Engineer: The target is cell division protein ZapA from Peptoniphilus: MKKIKVVIDDMNFYVVGNEDEKYIRSLAGELDKNIKEVKRNNYRLNQMQAVLLASLNVLDRAEKNKKILNEVQNISKDEKKLMGVIEELEESKKSNNEATEKYRAEFKKNRELADEINALKEENKNLISDINQKKLDIKLLKEDLENQEKSKKKLHDTIYENQKQIIELSRRIENLTNED

The starting minibinder is: SKKRKNMSSKEAKKYIKELILDNVAQEMLQILLQFANNGGSPDEVKQLASFFFFFLSPFKEELDSS

Predicted structure:
């Protein structure tokens, strides 16, 4: 197998395969032209390599299908050749359908995982909010407890002062009883 | 299906054109799905699809005229 270096949109790629070098360079040139026309649509650079390689594969398949069509136009009376072409295309259709279903299943799985991630993020957000509310509740209860302690102390001090007054009055009564 | 066994040459050529269009459409869909699976946003997928349709329009016109 050969490595063929091509330049697309000022980027270097190495294409590995058994294809003719002129053919690969022709596809790369055509792709480069079309990509430059599309760049006005703000393609993101980070995805470009995958897009370019996928696009090259699409162009290659389209060109090969064009060659098949040209061959078919020249086949007027050879039923065996036409049925051979049909068989090859039906096999390709089967393979394409299988590949498409694989990619659809992957897409569905990725979407389901994204939904699950979003649900977990929302649950996390709600739990954080609940924690913050409980912290506020605790703060308010602590302030209420402090106020109750202050009120209890004030009452205790009043009781203590009243007890002192009772003792003093009792002593005065005792003194008055003993003079005479 | 069994109907393909009894096709005339004209019917066979028409069916071949239909198979080619189906295969191209499926291959294009596979690339769009691969791009989406690898982190392509819905807007980026639309842009790639527009690029594919713009590029492939002359090919479809050639098939329709044949």
């Amino acid at each position: 197998m050969k490595k063929i270096k091509v330049v697309i949109d000022d980027m270097n790629f190495y294409v590995v395969g058994n294809e003719d070098e002129k053919y690969i360079r022709s596809l790369a040139g055509e792709l480069d032209k079309n990509i430059k026309e599309v760049k006005r649509n703000n393609y993101r650079l980070n995805q470009m390599q995958a897009v370019l390689l996928a696009s090259l594969n699409v162009l290659d398949r389209a060109e090969k299908n064009k060659k098949i069509l040209n061959e078919v136009q020249n086949i007027s009376k050879d039923e065996k050749k036409l049925m051979g072409v049909i068989e090859e295309l039906e096999e390709s259709k089967k393979s394409n359908n299988e590949a498409t279903e694989k990619y659809r299943a992957e897409f569905k799985k990725n979407r389901e995982l994204a939904d699950e991630i979003n649900a977990l993020k929302e649950e996390n957000k709600n739990l954080i909010s609940d924690i913050n509310q409980k912290k506020l509740d605790i703060k308010l209860l602590k302030e209420d407890l402090e106020n109750q302690e202050k009120s209890k102390k004030k009452l205790h001090d009043t009781i203590y002062e009243n007890q002192k007054q009772i003792i003093e009055l009792s002593r005065r009564i005792e003194n008055l009883t003993n003079e005479d | 299906s069994k109907k393909r066994k009894n096709m005339s040459s004209k019917e066979a050529k028409k069916y071949i054109k239909e198979l080619i269009l189906d295969n191209v459409a499926q291959e294009m869909l596979q690339i769009l799905l691969q791009f989406a699976n690898n982190g392509g946003s819905p807007d980026e997928v639309k842009q790639l699809a527009s690029f594919f349709f713009f590029f492939l329009s002359p090919f479809k016109e050639e098939l329709d005229s044949s």

Analyst: All structures and binding outcomes here are computed predictions, not measurements.

Engineer: Binder K13, in helix 2, touches target V72 and hydrogen-bonds to I75's backbone. In helix 3, L48 contacts target Y43 and V51, and F51 meets target L31, N34, I35 and V38. Is K13W/L48G/F51N beneficial?

Analyst: No, it is predicted to be severely detrimental, with no reliable bound structure. Removing two hydrophobic side chains may undermine helix 3, but the substitutions' effects can't be separated.

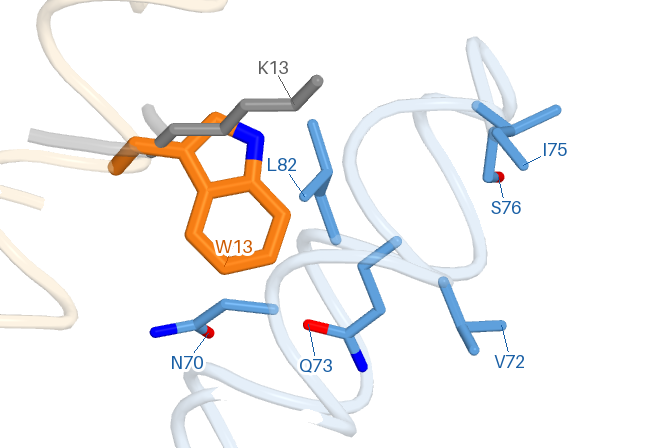
K13W near target V72 and I75, with the old side chain gray, the new one orange and target residues blue. In every panel, a dashed line is a polar contact in that particular model; the text goes by what most predictions agree on, which may be fewer bonds.

Engineer: Binder E27 lies against target R61, L33 against target Y103, R104 and F107, and F59 against target N65 and K66. Would E27D/L33M/F59D destabilise the complex?

Analyst: Yes, likely by a lot, and no dependable pose emerges. Aspartate is short and poor at forming helices, which might hurt at either site.

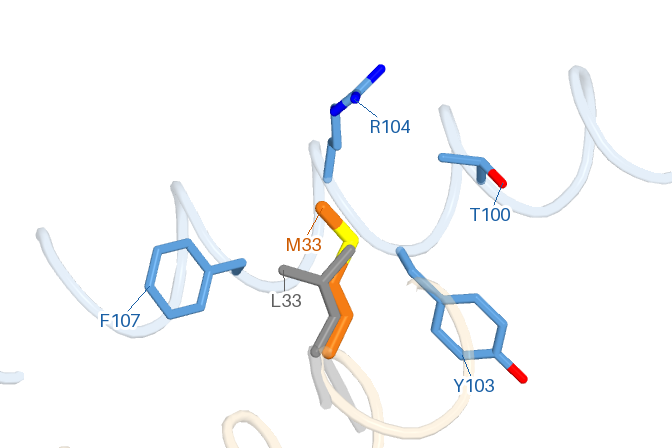
L33M beside target Y103, R104 and F107.

Engineer: Suppose we introduce A12V/Q30E/F59Y. Binder A12 touches target L82, Q30 hydrogen-bonds to target N96 and T100, and F59 meets target N65 and K66. What happens to binding?

Analyst: Predicted binding drops sharply, leaving the pose uncertain. Glutamate lacks glutamine's hydrogen-bond donor, which is one possible cause.

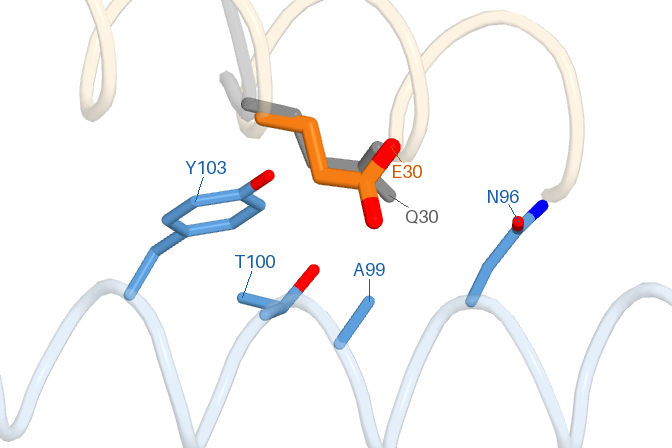
Q30E among target N96, A99, T100 and Y103.

Engineer: Binder K13 contacts target V72 and I75, L19 rests on target I86, L89 and E90, and D22 pairs with target K93. Is the target held less tightly after K13L/L19F/D22N?

Analyst: Yes, much less tightly in the prediction, with no trustworthy pose. Phenylalanine may crowd its site, and asparagine can't form the salt bridge.

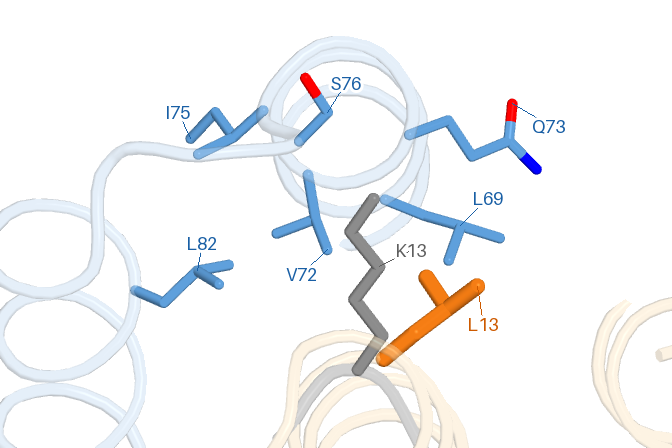
K13L near target V72 and I75, with the variant laid onto the earlier pose.

Engineer: Is L19N/I20V/I31M beneficial? Binder L19 covers target I86, L89 and E90, I20 meets target N65 and L89, and I31 meets target A54 and V58.

Analyst: No, it is predicted to be very harmful, and the binder isn't placed reliably. Polar asparagine and smaller valine may leave target L89 poorly covered.

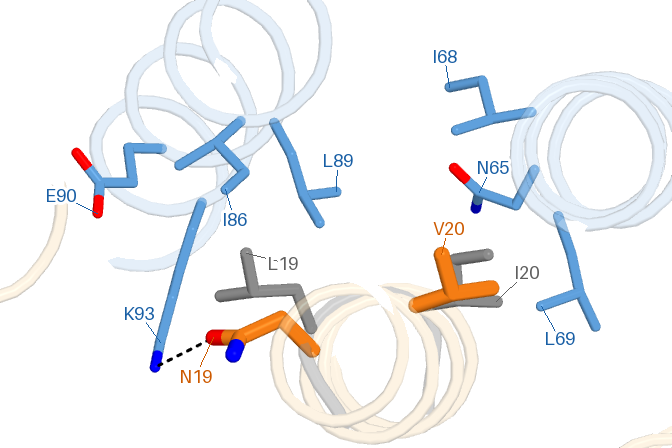
I20V and L19N near target N65, I86 and L89.

Engineer: Binder S9 hydrogen-bonds to target S76's backbone, K13 contacts target V72 and I75, and loop residue G40 has no steady partner. Would S9R/K13I/G40A destabilise the complex?

Analyst: No, it is likely stabilised greatly, and this variant becomes the parent. R9 hydrogen-bonds to the backbone of target V72, Q73, I75 and S76. I13 rests on target Q73, while A40 grazes target Q47. Arginine plausibly caps the target helix's end, where carbonyls are exposed, though it isn't tested alone. Binder D22 loses its salt bridge.

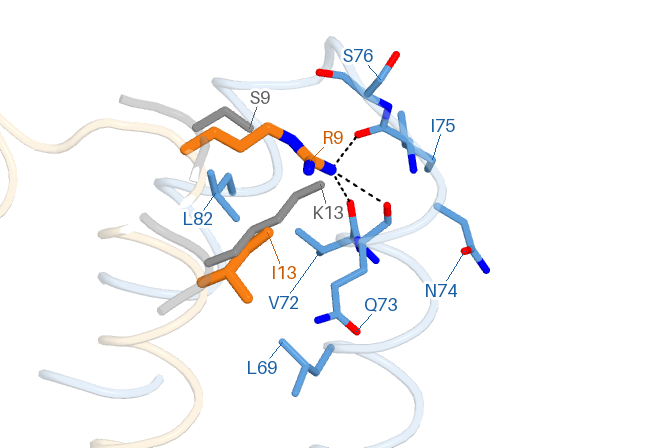
S9R and K13I beside target V72, Q73, I75 and S76.

Engineer: Binder D22 now just brushes target K93, Q26 contacts target N96 and hydrogen-bonds to T100, and I31 touches target A54 and V58. What does D22E/Q26L/I31V do to binding?

Analyst: Predicted binding increases, so these substitutions join the parent. E22 restores the salt bridge to target K93, presumably through longer reach. L26 keeps target N96 and V31 keeps target A54. Both shed contacts, though leucine may steady the helix.

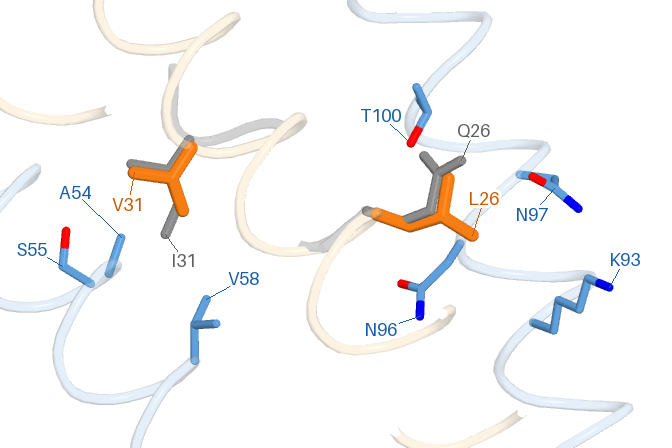
Q26L and I31V near target N96, T100, A54 and V58.

Engineer: Binder I20 touches target N65 and L89, L29 touches target T100, and Q34 hydrogen-bonds to target Y103. Does I20M/L29E/Q34L loosen the hold?

Analyst: Yes, the predicted hold is weaker, so the parent stays. M20 adds target I68 and L69, E29 pairs with target R104, and L34 trades its hydrogen bond for contact with target V51. Binder I16 loses target L69, so methionine may be displacing a neighbour.

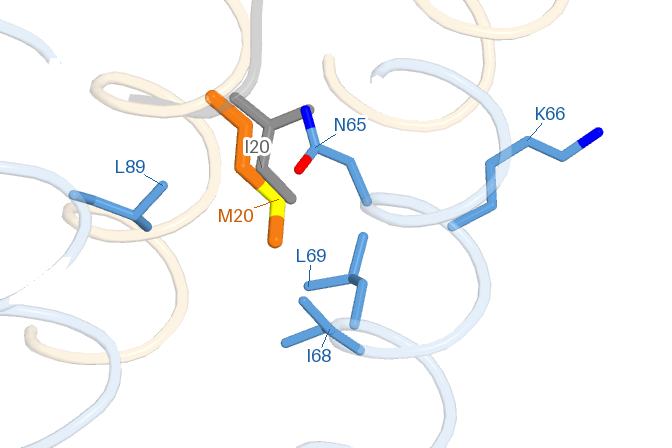
I20M among target N65, I68, L69 and L89.

Engineer: Binder K5, in helix 1, has no steady partner, A12 touches target L82, and L29 touches target T100. Is K5R/A12K/L29E beneficial?

Analyst: No, it is predicted to make little difference, and isn't kept. R5, K12 and E29 form salt bridges with target E87, E79 and R104, respectively. Such pairs may only repay the cost of shedding water.

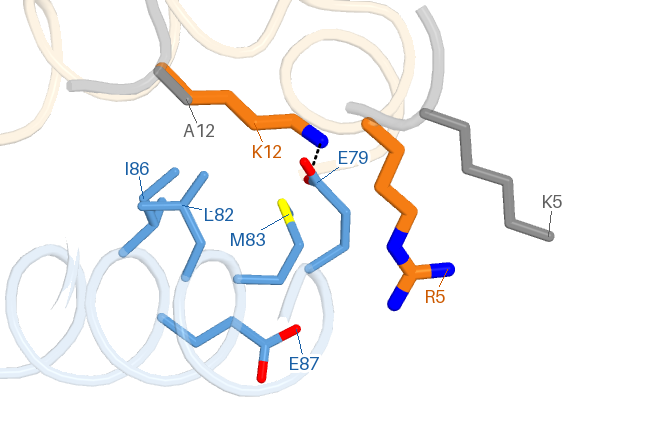
A12K and K5R near target E79, L82 and E87.

Engineer: Binder R4 touches target M83 and pairs with E90, I20 meets target N65 and L89, and M28 skims target V58 and L59. Would R4F/I20W/M28V destabilise the complex?

Analyst: Yes, it is likely destabilised, and the parent stands. F4 gains target I86 but forfeits the salt bridge. W20 leaves target L89 for A62 and L69, and V28 hardly engages. The lost charge pair or tryptophan's bulk could be responsible.

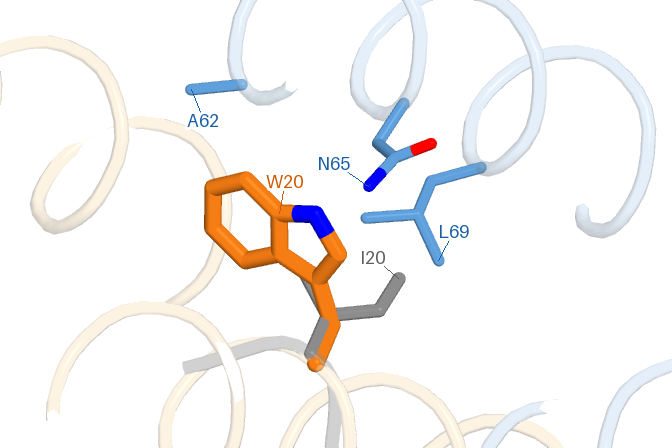
I20W near target A62, N65 and L69, with the old binder laid onto the new pose.

Engineer: Binder N23 hydrogen-bonds to target N96 and the backbone of L89 and K93. Binder E44 and E62 pair with target R44 and K66. What happens with N23F/E44A/E62D?

Analyst: Predicted binding falls steeply. F23 lies against target R61, S92 and N96 without those hydrogen bonds, and binder I16 and I20 both lose target L89. A44 loses its salt bridge, while D62 retains one. The polar anchors at 23 and 44 are the likelier losses.

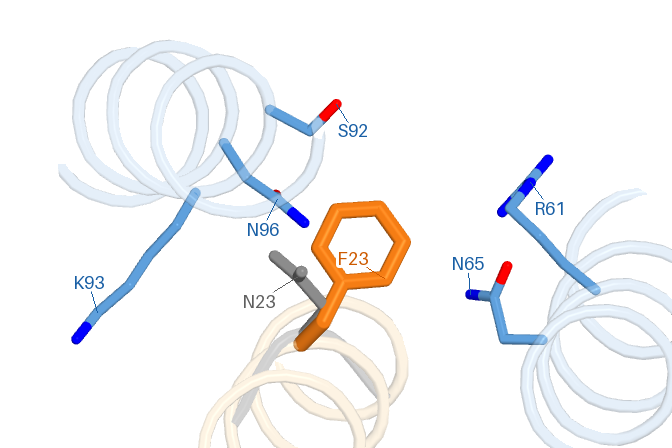
N23F near target R61, S92 and N96, with the old binder laid onto the new pose.

Engineer: Binder K5 lacks a steady partner, V24 touches target A62, and F59 covers target A62 and K66. Is the target bound less tightly after K5R/V24M/F59E?

Analyst: Yes, less tightly, as modelled. R5 only grazes the target, M24 adds target R61, and E59 has no lasting contact. Losing the ring's packing is a plausible reason.

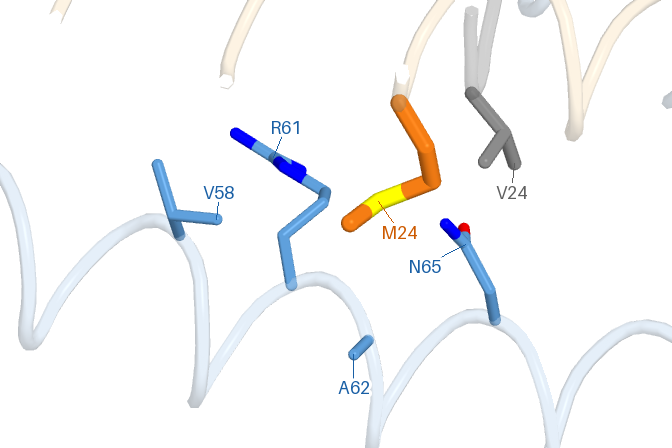
V24M beside target R61 and A62.

Engineer: Binder L29 meets target T100, Q34 hydrogen-bonds to target Y103, and F59 covers target A62 and K66. Is L29E/Q34L/F59Y beneficial?

Analyst: No, predicted binding is about the same, so the parent remains. Y59 preserves the packing and hydrogen-bonds to target A62's backbone. E29 and L34 again reach target R104 and V51. Their tolerance here points to I20M in the earlier loss, unless tyrosine is compensating.

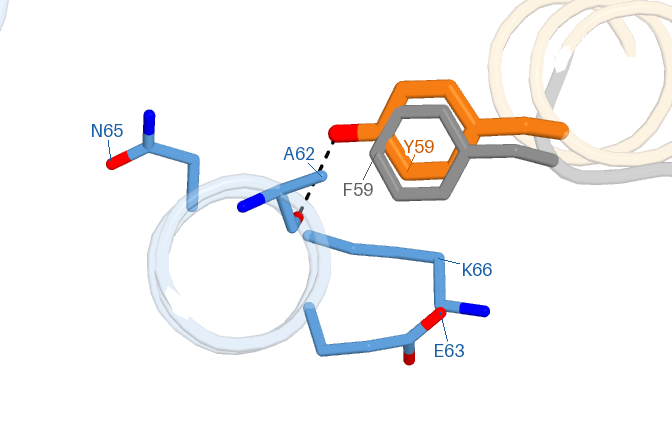
F59Y beside target A62 and K66.

Engineer: Binder R9 bonds to the target backbone at V72, Q73, I75 and S76, L63 touches target K66, and terminal S66 bonds through backbone to target Q73. Would R9T/L63A/S66Y destabilise the complex?

Analyst: Yes, likely severely. T9 retains only target S76, and A63 merely skims target L69, although Y66 contacts target L69 and Q73. Threonine, like the original serine, seems too short to cap the helix.

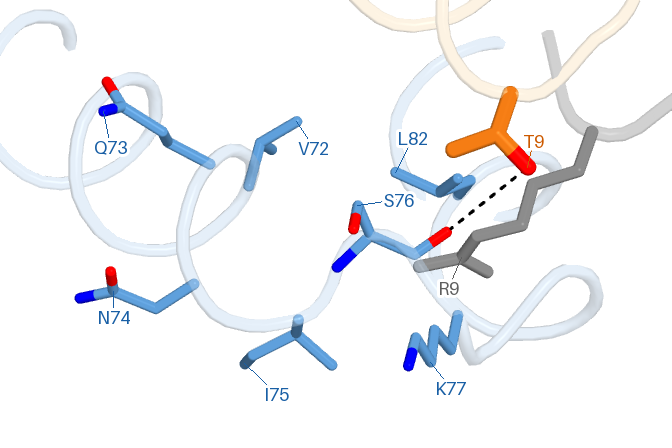
R9T beside target V72, Q73, I75 and S76.

Engineer: Binder I16 sits among target L69, L82, V85, I86 and L89. L19 touches target L89 and E90, and V31 touches target A54. How does I16L/L19N/V31M affect binding?

Analyst: Predicted binding falls sharply, with no credible pose. Asparagine at 19 and methionine at 31 also appeared together in an earlier collapse, so I16L needn't be the cause.

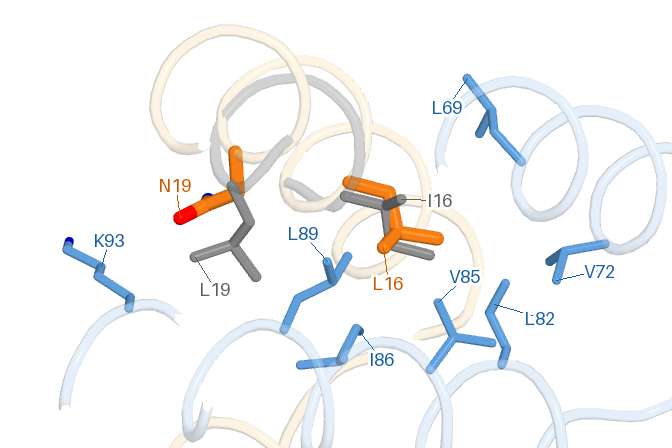
I16L and L19N near target L82, I86 and L89, with the variant laid onto the earlier pose.

Engineer: Binder V24 touches target A62, L33 meets target Y103, R104 and F107, and A40 brushes target Q47. Is the hold weaker after V24E/L33F/A40L?

Analyst: Yes, it is predicted to be far weaker. All three keep their partners, so the contacts explain little. Burying glutamate against alanine, or crowding at 33, might contribute.

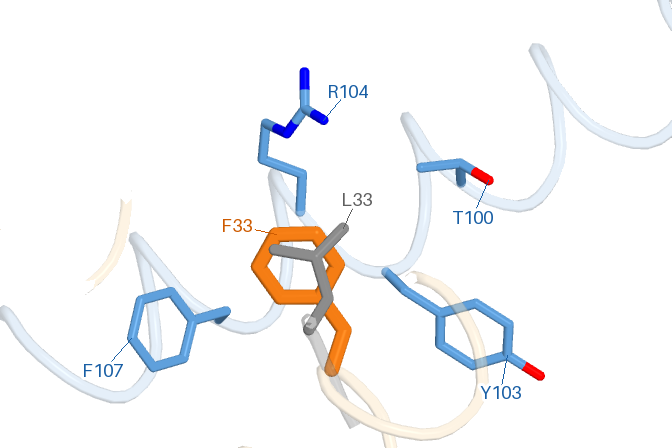
L33F beside target Y103, R104 and F107.

Engineer: Which design is best overall?

Analyst: The one carrying S9R/K13I/G40A and D22E/Q26L/I31V, predicted to bind far better than the start: SKKRKNMSRKEAIKYIKELILENVALEMLQVLLQFANNGASPDEVKQLASFFFFFLSPFKEELDSS

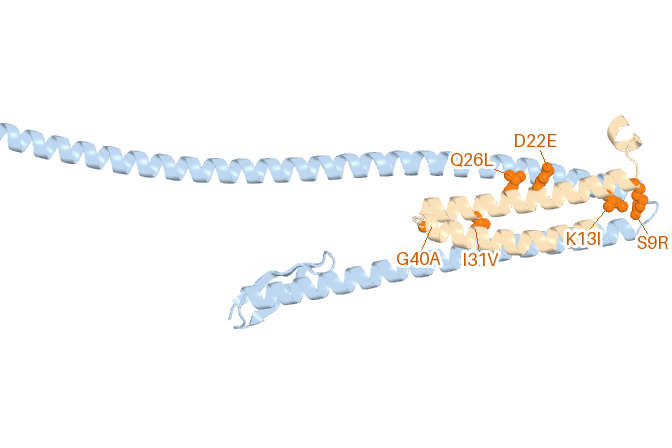
The final complex, with the target pale blue, the binder pale orange and changed side chains as orange spheres.

Engineer: What does this target want from a binder?

Analyst: The predictions favor a long helix 2 with polar anchors between hydrophobic patches, though every variant combines substitutions, so individual roles are inferred. Binder R9 supplies long-reaching hydrogen-bond donors to the target backbone around V72 to S76. Aliphatic I16, L19 and I20 surround target L89, and L33 meets target Y103 and F107. The amides of binder N23 and Q30 bond around target N96, while binder R4, E22 and E44 complement target E90, K93 and R44. Position 59 suits an aromatic ring against target A62 and K66.

The predictions disfavor short side chains at binder position 9, polar ones at 19, extra bulk at 20, 23 or 33, and acids at 24 or 59. Additional salt bridges from 5, 12 and 29 together bring no predicted gain.